# Tuning a minibinder against beta-lactoglobulin

The starting design is a 93-residue minibinder that rests its second and third helices against beta-lactoglobulin from Notamacropus eugenii.

Target sequence: VENIRSKNDLGVEKFVGSWYLREAAKTMEFSIPLFDMDIKEVNLTPEGNLELVLLEKADRCVEKKLLLKKTQKPTEFEIYISSESASYTFSVMETDYDSYFLFCLYNISDREKMACAHYVRRIEENKGMNEFKKILRTLAMPYTVIEVRTRDMCHV

Starting binder: SLKEFIEELYKKVKDDVDDDELEDFFQTLFKYMEEYYENAKNEEDKKKYKKVYKLLRQAYRLLAQKILSEGDDREKIRKKIMDKILEILKVLQ

Backbone model:
């Protein structure tokens, strides 16, 4: 198991594939509806960016695409959110690539607009829960439980 | 009620319950704060609940510091947490 913090590296190609939302946390100021969606695919672009294909459950499953632009820091990406006319930093906090990854998303200009999420490769996976709790404690983040196991999931 | 839940928080801190139990209770209160804020009937109540939310986060930051502390520092932080909770109760008067 690789600990991304100890290496200051991110194997971006190892992220490809699908991820299920396990749990998330946000501040009251965070209003983007990103954190009720599974990730259908993570794709690596020729430019070295990541493309997330998100799968939203509404009346039916709808795909949404987000471009994560690489930055000088290998664990940080930039996302532009047009509805807010604002840029956010997407920061990969911890991953073992095979089971879970943890990230936080925050508005570059307003750090009170922040959310963090715990994604897993398999719905029954529990790896990363202790690490997520530690991240939330460090950031004094309210913990919002999303019970992926009890929700209908989009199938594609 | 919210006031009763905050009074229960005060008691737990005063009784020096273990850090994990206290952290779990803080997280339960944050969930309730979200509900109180969403269900507020007027802007005055929304403003009050947002103020309580901000103070509750400050108290939680102090708990995070307490978890990383030892000896006399833990007691000093516990008293700071109690002071912050008294501020919250004043808002809820």
């Amino acid at each position: 198991v690789e600990n991304i913090r100890s290496k200051n590296d991110l194997g971006v190609e190892k992220f490809v594939g699908s991820w299920y939302l396990r749990e998330a946390a946000k501040t009251m100021e965070f209003s983007i509806p990103l954190f009720d969606m599974d990730i259908k695919e993570v794709n690596l672009t020729p430019e070295g960016n990541l493309e997330l294909v998100l799968l939203e459950k509404a009346d039916r499953c709808v795909e949404k695409k987000l471009l994560l632009k690489k930055t000088q820091k290998p664990t940080e990406f930039e996302i532009y959110i047009s509805s807010e006319s604002a840029s956010y930093t997407f920061s990969v906090m911890e991953t073992d690539y095979d089971s879970y990854f943890l990230f936080c998303l925050y508005n570059i200009s307003d750090r009170e607009k922040m959310a963090c999420a715990h994604y897993v490769r398999r719905i029954e996976e529990n790896k990363g829960m202790n690490e997520f709790k530690k991240i939330l404690r460090t950031l004094a983040m309210p913990y919002t439980v999303i019970e992926v196991r009890t929700r209908d999931m989009c199938h594609v | 009620s919210l006031k009763e839940f905050i009074e229960e928080l005060y008691k737990k801190v005063k009784d020096d319950v273990d850090d994990d139990e206290l952290e779990d209770f803080f997280q339960t209160l944050f969930k309730y704060m979200e509900e109180y804020y969403e269900n507020a009937k007027n802007e005055e109540d929304k403003k009050k609940y947002k103020k309580v939310y901000k103070l509750l986060r400050q108290a939680y930051r102090l708990l995070a510091q307490k978890i990383l502390s030892e000896g006399d520092d833990r007691e000093k932080i516990r008293k700071k947490i109690m002071d912050k909770i008294l501020e919250i109760l004043k808002v809820l008067q």

On binder helix 2, Glu23 and Glu34 form salt bridges with target Arg137 and Lys26, while Gln27 and Phe30 lie against target Pro142. On helix 3, Tyr53 and Arg57 hydrogen-bond to the target backbone at Met28 and Ala140, both in loops.

All structures and effects on binding here are a prediction model's presumably reasonable guesses, not measurements. Each mutant makes its swaps in the baseline, the best binder so far, and is compared with it.

## Mutant 1

Problem: What comes of tyrosine in place of Asp24 and asparagine in place of Phe30, both on helix 2?

Solution: The pair is predicted to be harmless, and the baseline stays. Position 24 loses a glancing contact with target Lys133. Asn30 still meets target Pro142 and hydrogen-bonds to Thr144 and the Tyr143 backbone. Binder Gln27 loses its own bond to that backbone, so gains and losses may cancel.

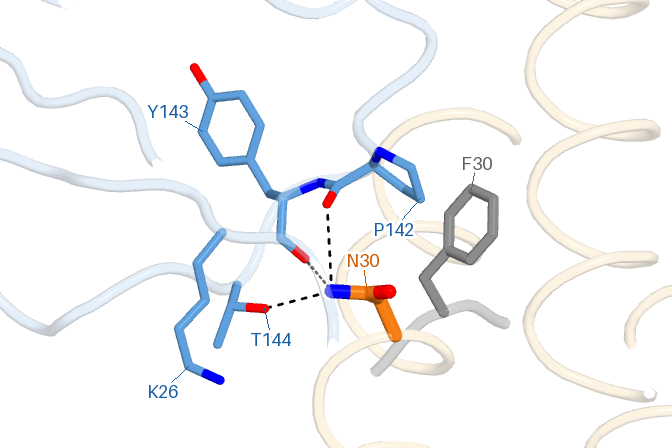
Asparagine (orange) in place of Phe30 (gray), with target Lys26, Pro142, Tyr143 and Thr144 in blue. Each close-up shows one of several predicted models, with close polar atoms joined by dashes; a bond that most other predictions lack is treated as absent in the text.

## Mutant 2

Problem: Does valine in place of Ile6, on helix 1, matter?

Solution: Computed binding holds level, and the swap is set aside. Neither side chain has lasting contact with the target.

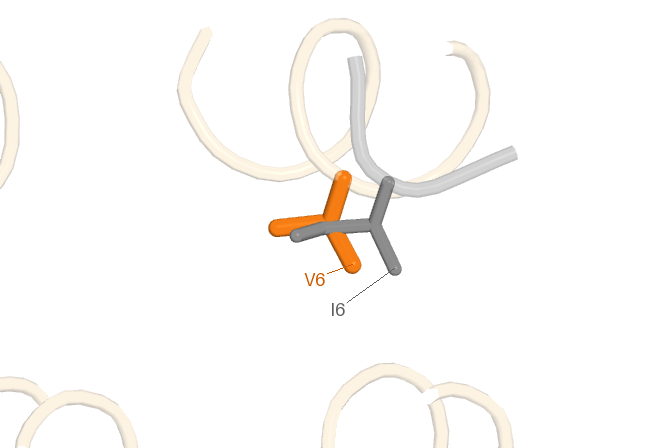
Valine in place of Ile6, with no target residue near enough to draw.

## Mutant 3

Problem: How does valine in place of Tyr60, on helix 3, fare?

Solution: It is predicted to be harmless, but is not kept. Tyrosine rests against target Ala140, which the smaller valine only grazes, suggesting that the ring contributes little.

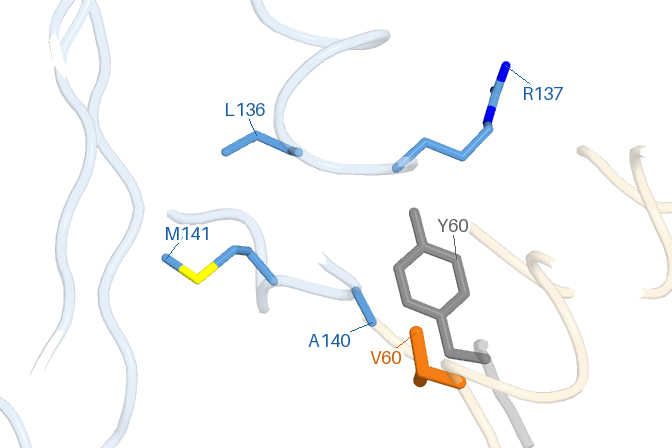
Valine in place of Tyr60, with target Leu136, Arg137, Ala140 and Met141.

## Mutant 4

Problem: What happens with valine in place of Arg57, on helix 3?

Solution: Computed binding goes down, so Arg57 stays. Arginine hydrogen-bonds to the backbone of target Ala140 and lies against Pro142. Valine's short, nonpolar side chain cannot make that bond. This may explain the drop, though the mutant cannot be placed reliably on the target.

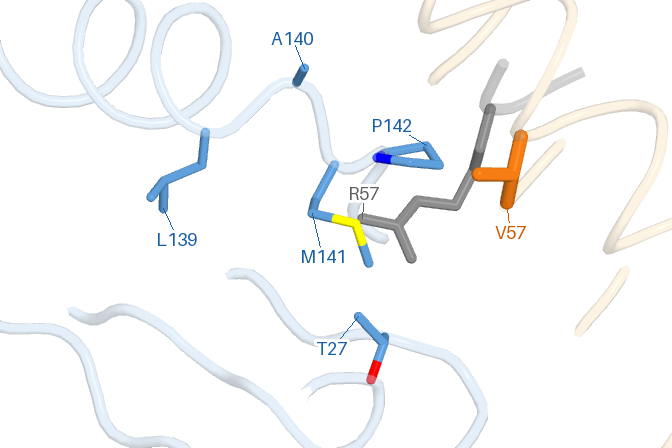
Valine in place of Arg57, with target Thr27 and Leu139 through Pro142.

## Mutant 5

Problem: What happens with glutamate in place of Arg57?

Solution: This swap is predicted to be harmful and is dropped. The binder's placement is again uncertain. Glutamate is polar but, like valine, lacks arginine's reach, positive charge and ability to donate a hydrogen bond to a backbone carbonyl. Any of these may matter.

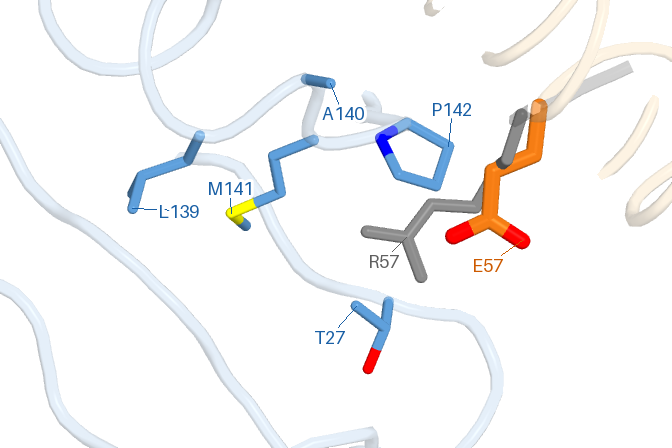
Glutamate in place of Arg57, with target Thr27 and Leu139 through Pro142.

## Mutant 6

Problem: What does isoleucine in place of Gln27, on helix 2, do?

Solution: Computed binding stays about the same, and the baseline stands. Glutamine touches target Pro142 and Tyr143 and hydrogen-bonds to the backbone of Met141 and Tyr143. Nonpolar isoleucine keeps only the packing against Tyr143. Binder Arg57 also loses its bond to target Ala140, so that bond alone probably does not explain arginine's value.

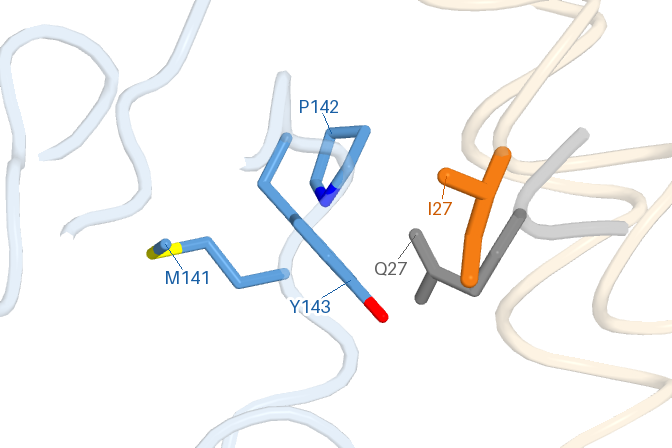
Isoleucine in place of Gln27, with target Met141, Pro142 and Tyr143.

## Mutant 7

Problem: Does isoleucine in place of Leu89, on helix 4, matter?

Solution: The swap is predicted to be neutral and is left behind. These similar hydrophobic residues both lack steady contact with the target.

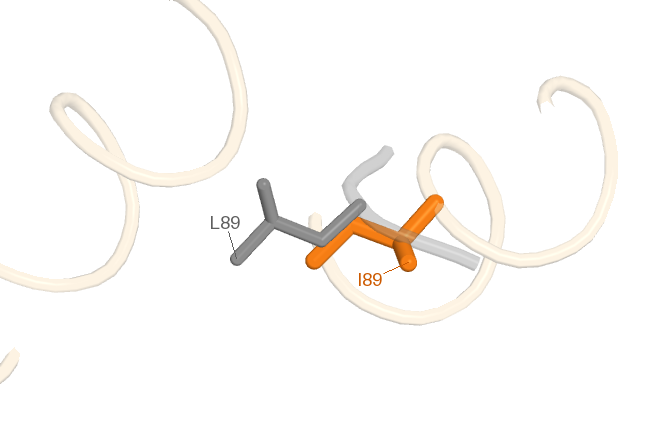
Isoleucine in place of Leu89, with no target residue near enough to draw.

## Mutant 8

Problem: How does serine in place of Gln27 fare?

Solution: Computed binding hardly moves, and Gln27 remains. Short serine still touches target Tyr143 but gives up Pro142 and glutamine's bonds to the backbone. As with isoleucine, those bonds appear dispensable.

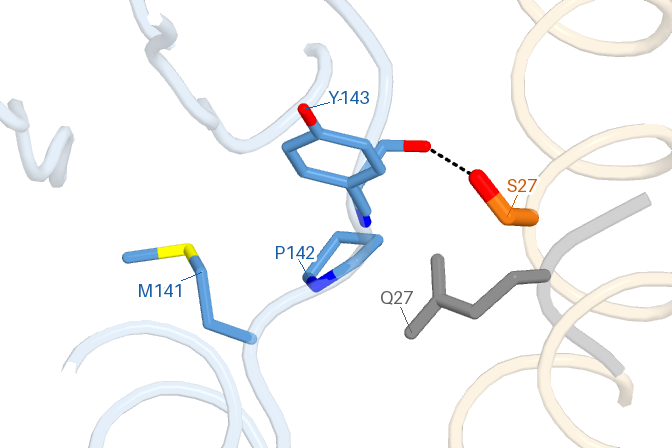
Serine in place of Gln27, with target Met141, Pro142 and Tyr143.

## Mutant 9

Problem: What comes of leucine in place of Asp24, on helix 2, with methionine in place of Arg61, on helix 3?

Solution: Together they are predicted to be harmless, and neither is kept. Leu24 finds no lasting partner. Met61 lies against target Ala140 as arginine does, so that contact seems to need no charge. Elsewhere, binder Lys50 meets target Glu29, while binder Arg57 leaves target Pro142.

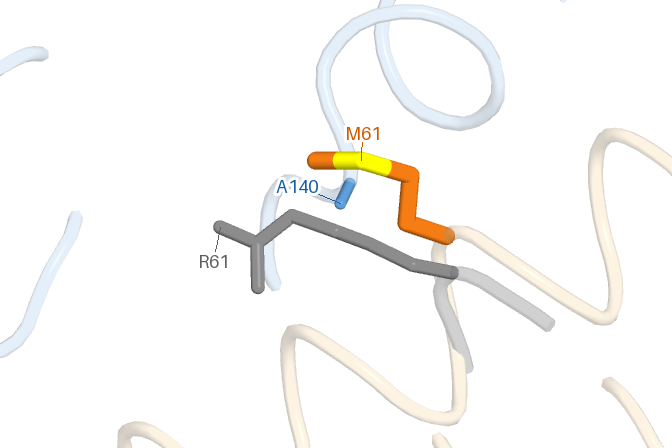
Methionine in place of Arg61, with target Ala140.

## Mutant 10

Problem: What does leucine in place of Tyr60 do?

Solution: It leaves computed binding about level, so Tyr60 stays. Leucine preserves the contact with target Ala140, whose methyl group apparently needs no aromatic partner.

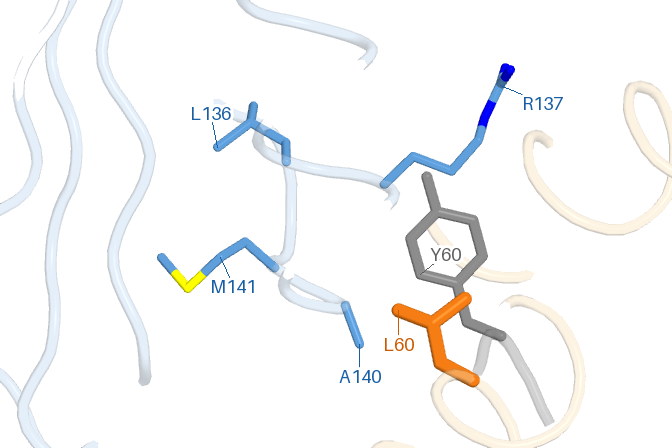
Leucine in place of Tyr60, with target Leu136, Arg137, Ala140 and Met141.

## Mutant 11

Problem: How does isoleucine in place of Arg61 fare?

Solution: The prediction is a harmless swap, leaving the baseline unchanged. Isoleucine takes over the packing against target Ala140. Binder Lys54 gains a salt bridge with target Glu112, perhaps offset by binder Arg57 losing touch with target Pro142.

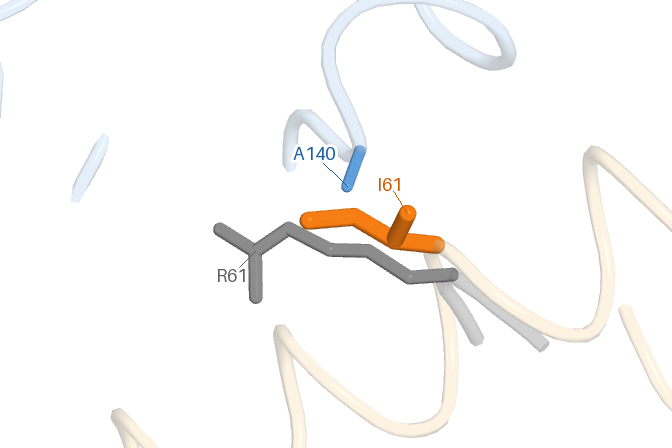
Isoleucine in place of Arg61, with target Ala140.

## Mutant 12

Problem: What comes of phenylalanine in place of Tyr53 and arginine in place of Tyr60, both on helix 3?

Solution: Computed binding goes down sharply, and both swaps are discarded. In the baseline, Tyr53 lies against target Met28 and Pro142 and hydrogen-bonds to the Met28 backbone. Phenylalanine lacks the hydroxyl for that bond, while Arg60 brings a charge to the contact with nonpolar target Ala140. Either or both could be responsible, since neither is tested alone and the mutant has no trustworthy modelled placement.

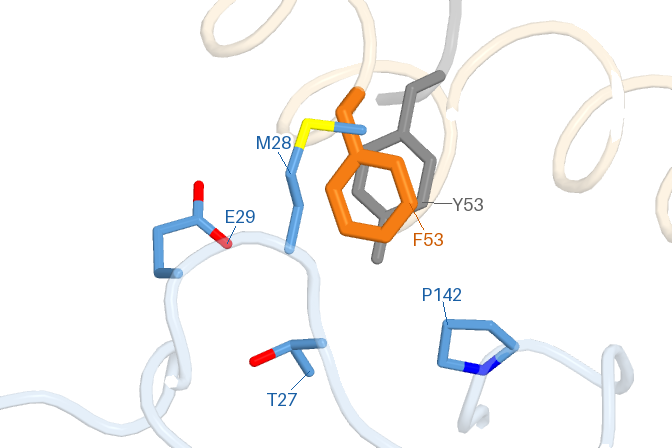
Phenylalanine in place of Tyr53, with target Thr27, Met28, Glu29 and Pro142.

## Mutant 13

Problem: What does arginine in place of Lys50, on helix 3, do?

Solution: It is predicted to be helpful, and this mutant becomes the baseline. Lysine only brushes target Glu29, whereas arginine settles against it in a salt bridge, plausibly through its longer reach. Binder Glu34 and Tyr53 also gain contacts with target Met28 and Thr27, respectively, in the same loop.

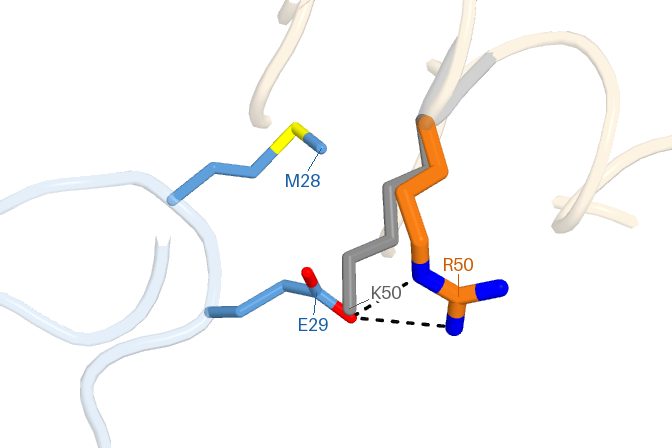
Arginine in place of Lys50, with target Met28 and Glu29 and the old binder overlaid on the new pose.

## Mutant 14

Problem: Does tyrosine in place of Phe25, on helix 2, matter?

Solution: Computed binding goes up, and Tyr25 joins Arg50 in the baseline. Neither ring has lasting contact with the target, though binder Arg57 gains a hydrogen bond to the backbone of target Arg111. The added hydroxyl may act indirectly, but the contacts do not show how.

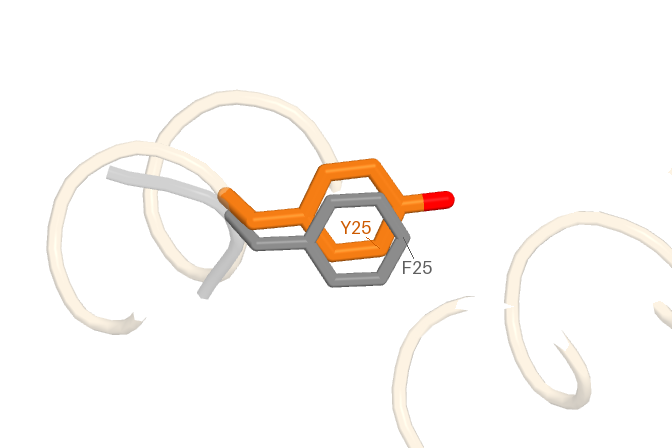
Tyrosine in place of Phe25, with no target residue near enough to draw.

## Mutant 15

Problem: What comes of lysine in place of Arg50 and glycine in place of Arg61?

Solution: The pair is predicted to be helpful, and both swaps enter the baseline. The restored lysine keeps the salt bridge with target Glu29, so arginine is not essential for it. Gly61, lacking a side chain, only skims target Ala140, and binder Tyr37 loses a hydrogen bond to target Glu29. These contacts do not explain the gain, and neither swap can be credited alone.

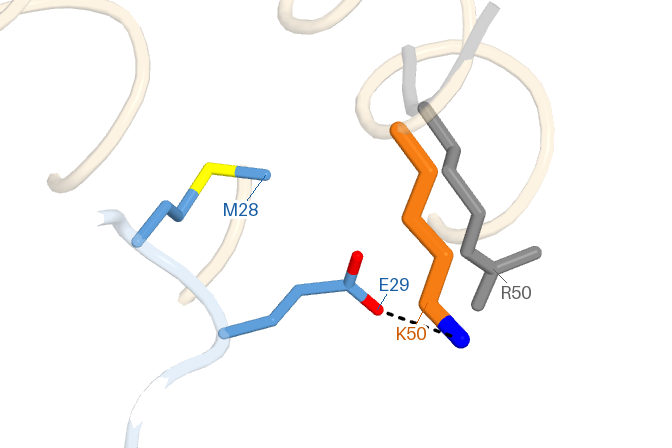
Lysine in place of Arg50, with target Met28 and Glu29.

## Mutant 16

Problem: How does methionine in place of Gln27 fare?

Solution: Computed binding is about unchanged, so Gln27 stays. Methionine keeps the packing against target Pro142 and Tyr143 but loses the hydrogen bonds to Tyr143 and Thr144. Binder Glu23 also loses its bond to target Tyr143. Packing again seems sufficient here.

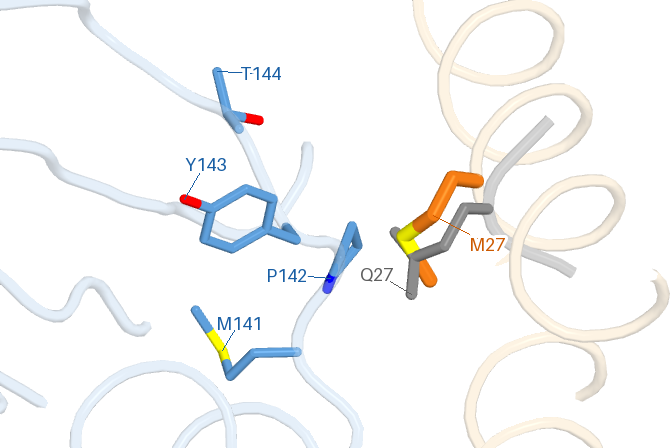
Methionine in place of Gln27, with target Met141 through Thr144.

## The best design

Mutant 15 is the best overall, with a confidently modelled interface and computed binding far above the starting design's. It carries tyrosine in place of Phe25 and glycine in place of Arg61, with position 50 back at lysine.

Final binder: SLKEFIEELYKKVKDDVDDDELEDYFQTLFKYMEEYYENAKNEEDKKKYKKVYKLLRQAYGLLAQKILSEGDDREKIRKKIMDKILEILKVLQ

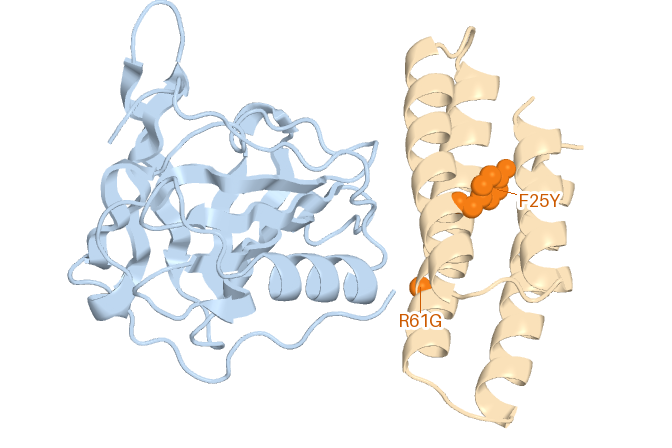
The final complex, with the target pale blue, the binder pale orange and side chains that differ from the start as orange spheres.

## What this target wants

The predictions favor a binder whose helices 2 and 3 engage the target loops around Met28 and Pro142. The clearest preference is for arginine at binder position 57. In the final model it hydrogen-bonds to the backbone of target Arg111, Leu139 and Ala140 and forms a salt bridge with Glu112. The favored design also has a positive side chain at 50 facing target Glu29, Tyr53 bonded to the target's Met28 backbone, and Glu23 paired with target Arg137. Tyr25 is favored for unclear reasons, as is Gly61 in combination with Lys50.

Other binder positions look more forgiving. Position 27 accepts glutamine, isoleucine, serine or methionine, all touching target Tyr143, and position 60 accepts tyrosine, leucine or valine near target Ala140. The predictions argue against valine or glutamate at 57, and most strongly against combining phenylalanine at 53 with arginine at 60.